The starting design is a nanobody that sits against the helices of YhjQ, a putative cysteine-rich bacterial protein. Every structure and effect on binding described here comes from computation, with nothing measured.

Target sequence: MSHEKYQSCIEICQACAVVCEHCTSACLNEQDIQALKRCLQLNRDCADMCILAANLMARGSQFAVQICALCADICKACGDECDKHKHMEHCRRCAEACYRCEEECRKMTKAAKAA

Starting nanobody: QVQLVESGGGLVQPGGSLRLSCAASGSISDYSLMGWYRQAPGKQRELVAHILRSGYTLYADSVKGRFTISRDNAKNTVYLQMNSLKPEDTAVYYCNELSVKPRGGSRRRFSITMSWGQGTQVTVSS

This is the structural model for those sequences.
């Protein structure tokens, strides 16, 4: 089954999406939301991309490898932005989840042959 | 929508080199990658290489060490340097752009689009 091949990456992407959504909600409760505008934008894009990648991997889509490669780039960008705000626990956890997801996505795309 | 224009194909002897170029124009997504596919007669189109805007690359095993993909983000142009060419590299080479964009209107979802060039012939012979 195609999803068994990608199972580790699917689970990491799903977990990352949940953390990014939680971070979005937590950021909206902060006093200085203007300082978090880029963090909010990247959190939402990262969460959406991680779910897209997980779903494509799960159903063996011909796009899975390329979308996972893009997901890795977005996870890096989101992780870097959240890391600037790591004094807030939700941003620190989000950065860690994004970097873990980036690593797993890079590993998966390096192992993949052209589909 | 993205328009892709390839150039640089031709006839070359085994062991020779060619450099393909692909210029992209139009509405280019921040979340996109470009690459090269090839299709030999009687075979399915296969990925040769792709490159992200970040510079990360992926290569088919059959071309690793011989081909190099690069990009100039300012020109939205991607290059494929093909060295140590073999007869089995003979194919039509297609530039490709894959992009992910938020859907407009009332829904926030991504859509996936692929754009293709018309192809450029590479022939490695005698």
């Amino acid at each position: 089954m195609s999803h068994e091949k990608y199972q580790s990456c699917i689970e990491i992407c799903q977990a990352c999406a949940v953390v990014c959504e939680h971070c979005t909600s937590a950021c909206l409760n902060e006093q200085d939301i203007q300082a978090l505008k880029r963090c909010l934008q990247l959190n939402r894009d990262c969460a959406d991309m991680c779910i897209l990648a997980a779903n494509l991997m799960a159903r063996g889509s011909q796009f899975a490898v390329q979308i996972c490669a893009l997901c890795a780039d977005i996870c890096k960008a989101c992780g870097d932005e959240c890391d600037k705000h790591k004094h807030m626990e939700h941003c620190r956890r989000c950065a860690e989840a994004c970097y873990r997801c980036e690593e797993e996505c890079r590993k998966m795309t390096k192992a993949a042959k052209a589909a | 929508q993205v328009q892709l224009v390839e150039s640089g194909g031709g006839l070359v002897q085994p062991g020779g080199s060619l450099r393909l170029s692909c210029a992209a124009s139009g509405s280019i997504s921040d979340y996109s990658l470009m690459g090269w596919y090839r299709q030999a007669p009687g075979k399915q189109r296969e990925l040769v290489a792709h490159i992200l805007r970040s510079g990360y690359t992926l290569y088919a095993d059959s071309v690793k060490g011989r081909f190099t993909i690069s990009r100039d983000n300012a020109k939205n142009t991607v290059y494929l340097q093909m060295n140590s060419l073999k007869p089995e590299d003979t194919a039509v080479y297609y530039c490709n752009e894959l992009s992910v964009k938020p859907r407009g209107g009332s829904r926030r979802r991504f859509s996936i689009t692929m754009s293709w060039g018309q192809g450029t012939q590479v022939t490695v012979s005698s």

Numbering runs sequentially along each chain, without an antibody scheme. In CDR1, Tyr31 hydrogen-bonds to target Asp45 and rests on target Ile74, while Leu33 meets target Gln66 and Leu70. In CDR2, Leu52 covers target Ala69 and Leu70, Ser54 hydrogen-bonds to target Asp73, and Tyr56 leans on target Arg106. CDR3 spreads hydrophobic side chains over target Met49, Leu52, Phe63 and Ile67, and its Arg108 pairs with target Asp45.

Each round makes replacements in the nanobody and is compared with the reference, the best design so far.

In round 1, the Lys101 to Arg and Arg109 to Gly replacements are predicted to boost affinity. Neither original CDR3 residue holds a steady contact, nor does Arg101. Gly109, however, makes a backbone hydrogen bond to target Asp48, and neighboring Arg108 now packs there too, although some hydrophobic packing elsewhere is lost. Glycine's flexibility may let the loop settle closer. The pair becomes the reference.

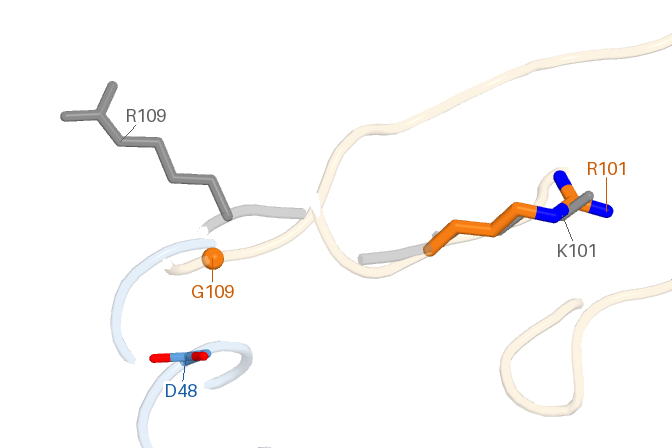
Arg109 to Gly and Lys101 to Arg with target Asp48, showing old side chains in gray, new ones in orange and target residues in blue. Each close-up shows one of several predicted models, with close polar atoms joined by dashes; the description keeps to bonds found in a majority of the models.

For round 2, Tyr31 to Arg with Gly109 to Asn, the computed binding is much weaker. No reliable placement emerges, so new contacts cannot be read. Arginine could in principle pair with target Asp45, but it may be a poor substitute for a ring that also covers target Ile74. The reference stands.

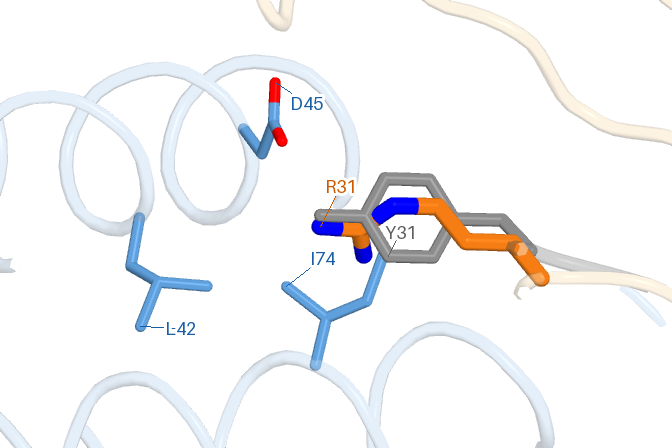
Tyr31 to Arg, laid onto the reference pose, with target Leu42, Asp45 and Ile74.

Round 3 takes Tyr31 to Phe and Tyr56 to Phe, and predicted affinity falls steeply. Each replacement removes only a hydroxyl. Phe56 still packs on target Arg106, but Phe31 gives up the hydrogen bond to target Asp45 and lies against target Asp73 and Ile74. Binder Ile112 also loses target Leu52 and Phe63. The Tyr31 hydroxyl may help position the whole interface. Both tyrosines stay.

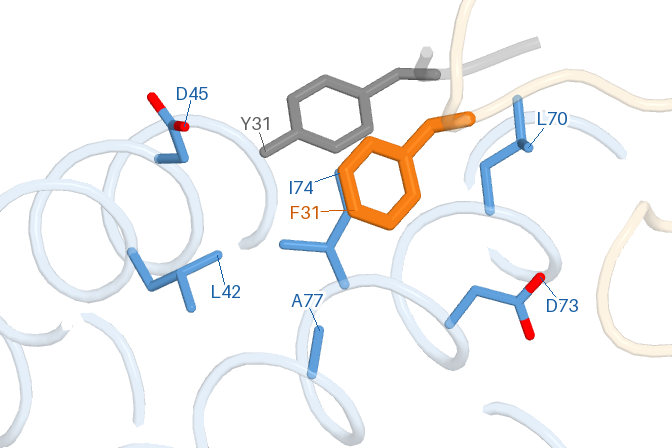
Tyr31 to Phe with target residues including Asp45, Asp73 and Ile74.

In round 4, Leu33 to Trp and Gly109 to Asn are expected to compromise affinity severely. The variant finds no convincing fit. Tryptophan may be too bulky for leucine's space against target Gln66 and Leu70, though Asn109 could also disturb the backbone bond to target Asp48. Neither is kept.

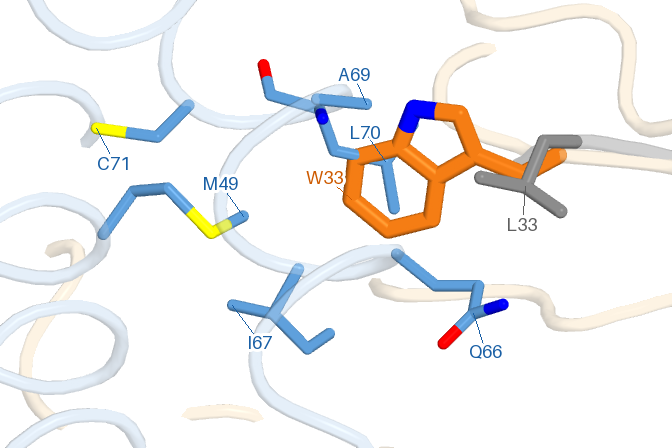
Leu33 to Trp, overlaid on the reference pose, with target residues including Gln66 and Leu70.

Round 5 pairs Asp30 to Arg with Ser111 to Arg, and the modelled binding is tighter. Asp30 has no steady partner, whereas Arg30 forms a salt bridge with target Asp45. Exchanging negative for positive charge beside an acidic patch is a plausible benefit, and Arg111, though without a lasting contact, adds further positive charge. Tyr31 gains packing on target Met49, while Gly109 loses its hydrogen bond. This is the new reference.

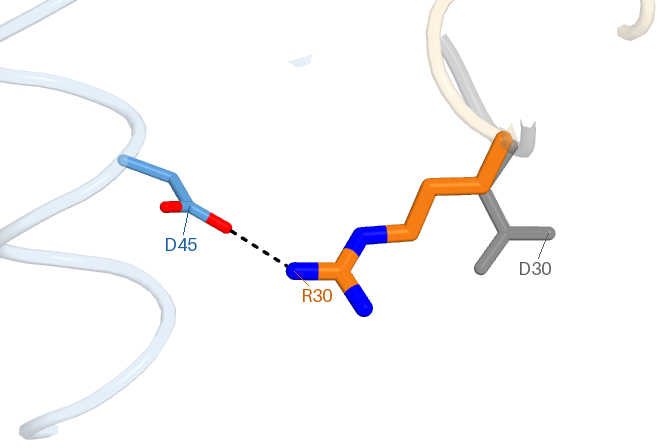
Asp30 to Arg with target Asp45.

With Leu98 to Tyr and Gly109 to Gln in round 6, predicted affinity drops sharply. The resulting placement is too uncertain to interpret. Leu98 fits against target Phe63 and Gln66, where a longer, rigid ring may crowd the surface. Gly109 by now only grazes target Asp48, so any cost there might lie in loop shape. Both replacements are dropped.

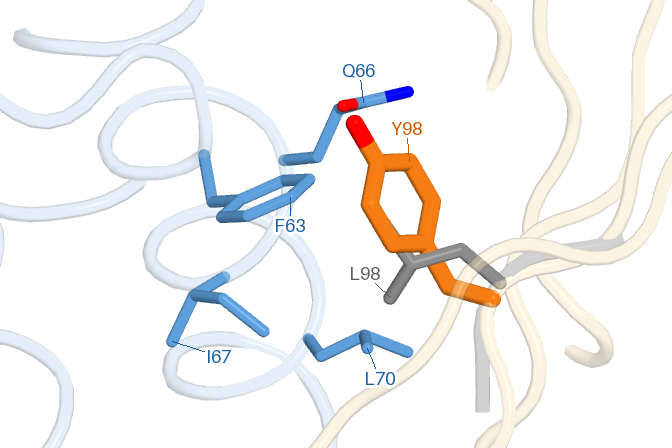
Leu98 to Tyr, laid onto the reference pose, with target Phe63, Gln66, Ile67 and Leu70.

In round 7, the Tyr31 to Ala and Leu52 to Ala replacements are predicted to weaken binding greatly. No dependable complex forms in the model. A methyl group can hardly match Tyr31's reach to target Asp45, Met49 and Ile74, or binder Leu52's cover of target Ala69 and Leu70. The reference is unchanged.

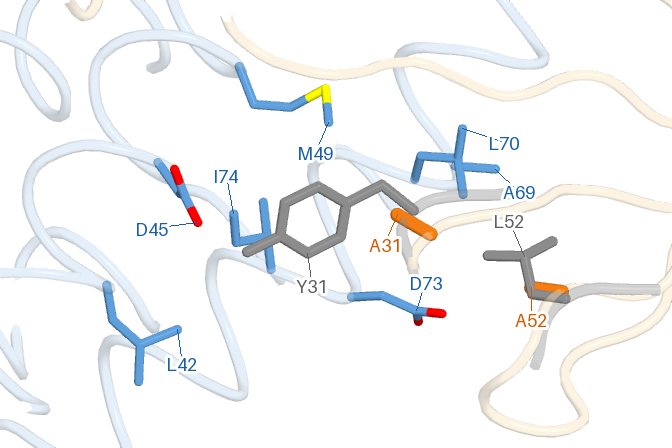
Tyr31 to Ala and Leu52 to Ala on the reference pose, with target residues including Asp45, Ala69, Leu70 and Ile74.

For round 8, Leu33 to Met with Met114 to Gln, the computed binding is stronger. Both positions keep their partners: target Gln66 and Leu70 for Met33, and target Phe63 for Gln114. The differences lie elsewhere. Tyr56 gains packing on target Ala69 and a hydrogen bond to target Thr109, and Leu58 reaches target Gln66. Meanwhile, Tyr37 loses its hydrogen bond to target Gln66, and binder Leu52 leaves target Asp73. Flexible methionine may allow CDR2 to reseat, but the replacements are not tested separately. Both enter the reference.

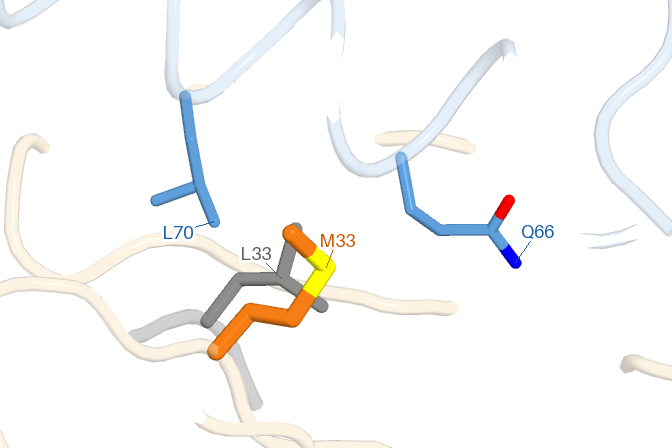
Leu33 to Met with target Gln66 and Leu70.

Round 9 changes Tyr31 to Leu and Gly109 to Tyr, and expected affinity goes down markedly. Leu31 preserves packing on target Met49 and Ile74 but loses target Asp45, and Tyr109 finds no steady partner. The recent gains at Tyr56 and Leu58 disappear. As with phenylalanine, hydrophobic contact alone seems insufficient at position 31. The variant is set aside.

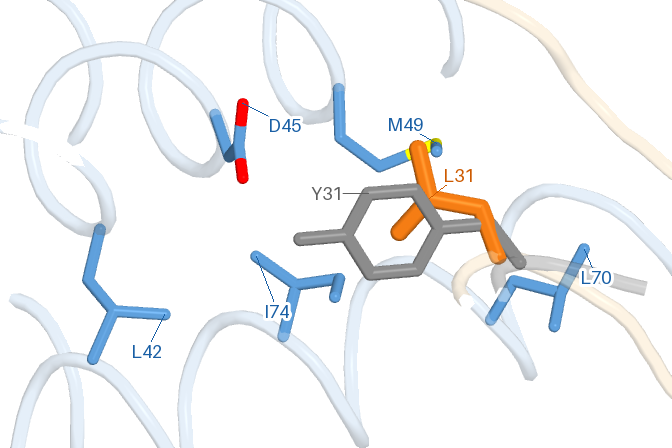
Tyr31 to Leu with target residues including Asp45, Met49 and Ile74.

In round 10, Tyr31 to Lys and Leu52 to Lys are predicted to cut affinity heavily. The model cannot place this nanobody with confidence. Although target Asp45 and Asp73 are nearby, the lysines put charges where the original residues cover target Met49, Ile74, Ala69 and Leu70, which probably need nonpolar partners. Neither is carried forward.

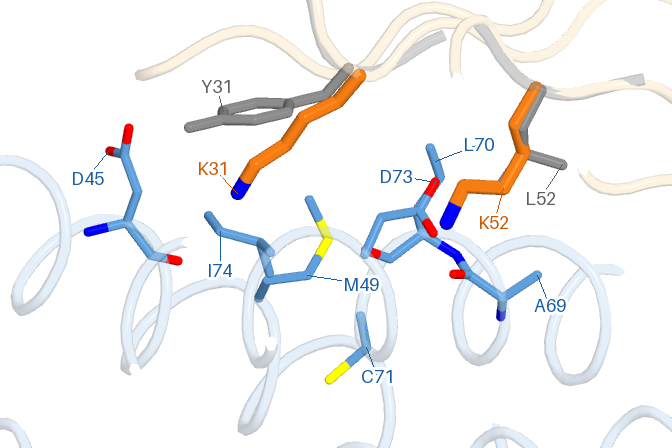
Leu52 to Lys and Tyr31 to Lys on the reference pose, with target residues including Asp45, Leu70, Asp73 and Ile74.

Round 11 combines Ser32 to Leu with Gly109 to Lys, and the modelled binding is far weaker. The docking is again uncertain. Ser32 only brushes target Leu70, but light contact need not mean spare room, and leucine could displace neighboring Tyr31 and Met33. Lys109's share cannot be separated. The reference holds.

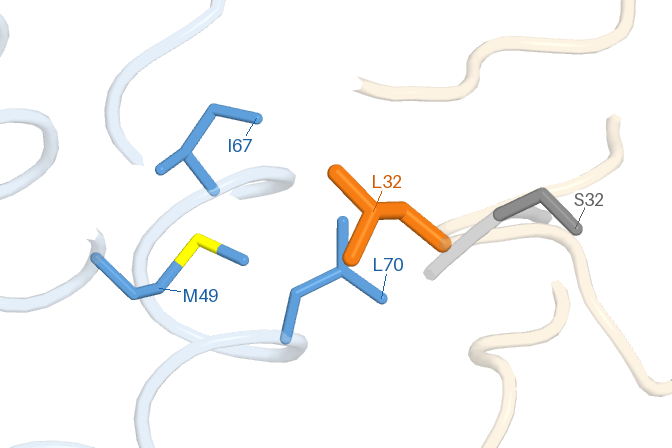
Ser32 to Leu, overlaid on the reference pose, with target Met49, Ile67 and Leu70.

With Arg108 to Ile and Ile112 to Thr in round 12, predicted affinity declines steeply. No clear binding mode remains. In the reference, Arg108 now forms salt bridges with target Glu21 and Asp48, despite lying near target Arg44, and isoleucine cannot supply these. Threonine offers a smaller, more polar surface to target Phe63 and Ile67 than Ile112 does. Both originals are retained.

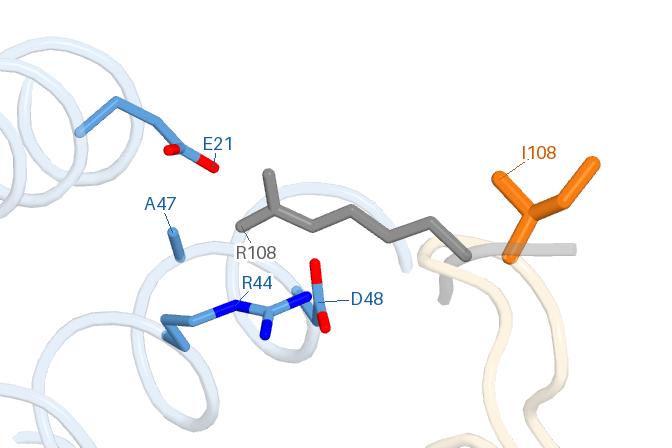
Arg108 to Ile with target Glu21, Arg44, Ala47 and Asp48.

In round 13, Met33 to Leu and Ser54 to Tyr are expected to reduce affinity substantially. The variant has no trustworthy placement. Earlier references accommodate Leu33, so suspicion falls mainly on Tyr54, whose ring may not fit where serine hydrogen-bonds to target Asp73. The pair is discarded.

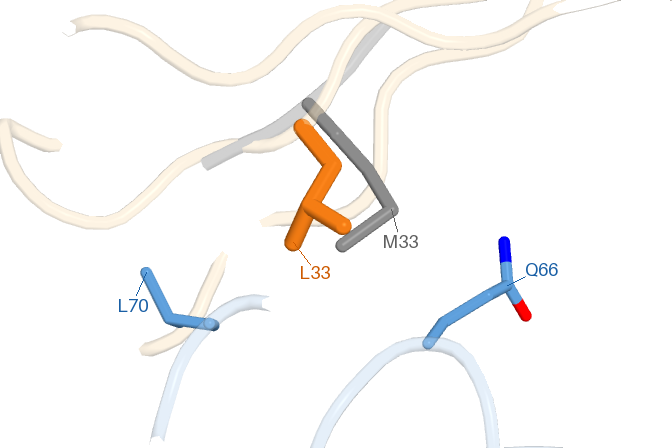
Met33 to Leu with target Gln66 and Leu70.

For round 14, Tyr56 to Leu with Gln114 to Glu, the computed binding is much looser. Its geometry is unresolved. Leucine lacks both the flat ring that rests on target Ala69 and Arg106 and the hydroxyl that bonds to target Thr109. Glutamate brings a charge beside target Phe63, which may also be costly. The reference remains.

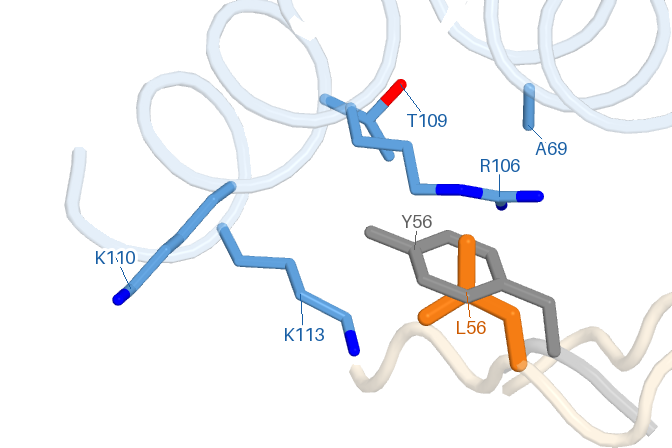
Tyr56 to Leu with target residues including Ala69, Arg106 and Thr109.

Round 15 takes Thr113 to Ser and Gln114 to Asp, and predicted affinity falls a long way. No credible arrangement is found. Thr113 has no steady contact, making the short, charged aspartate beside target Phe63 the likelier cause, although serine could alter the loop. Neither is adopted.

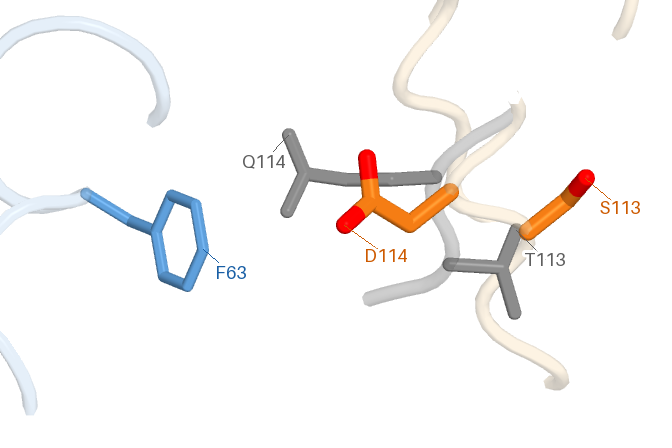
Gln114 to Asp and Thr113 to Ser, laid onto the reference pose, with target Phe63.

The best design overall is the one from round 8, with a confidently modelled interface and much stronger predicted binding than the start. It carries Asp30 to Arg, Leu33 to Met, Lys101 to Arg, Arg109 to Gly, Ser111 to Arg and Met114 to Gln. Here Arg30 lies near the like-charged target Arg38 and no longer pairs with target Asp45, so that salt bridge cannot explain the final advantage.

Final nanobody: QVQLVESGGGLVQPGGSLRLSCAASGSISRYSMMGWYRQAPGKQRELVAHILRSGYTLYADSVKGRFTISRDNAKNTVYLQMNSLKPEDTAVYYCNELSVRPRGGSRRGFRITQSWGQGTQVTVSS

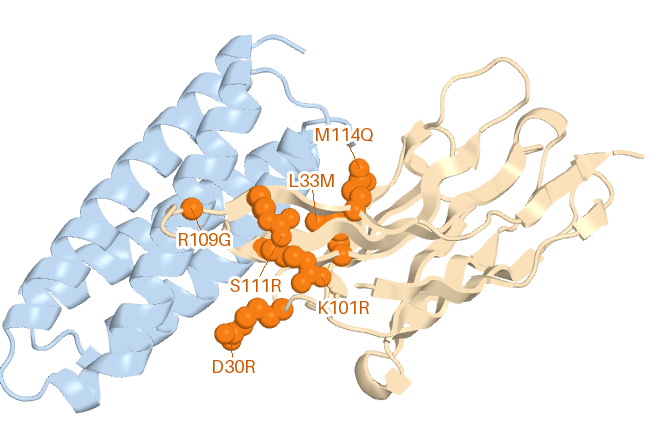
The final complex, with the target in pale blue, the nanobody in pale orange and side chains that differ from the start as orange spheres.

Because the replacements come in pairs, the lessons for single positions are inferences. The predictions favor a binder that covers the target's Met49, Phe63, Ile67 and Leu70 with close-fitting hydrophobic side chains: here Met33, Leu52, Leu98, Val100, Phe110 and Ile112. Around these, they favor Tyr31, offering both a ring and a hydroxyl for target Asp45; small Ser54 for target Asp73; Tyr56 for target Arg106 and Thr109; and positive Arg108 for target Glu21 and Asp48. Glycine appears to suit position 109, and an uncharged side chain position 114. They disfavor replacing Tyr31, adding bulk at 32, 54 or 98, tryptophan at 33, shrinking or charging the hydrophobic contacts, and placing an acid beside target Phe63.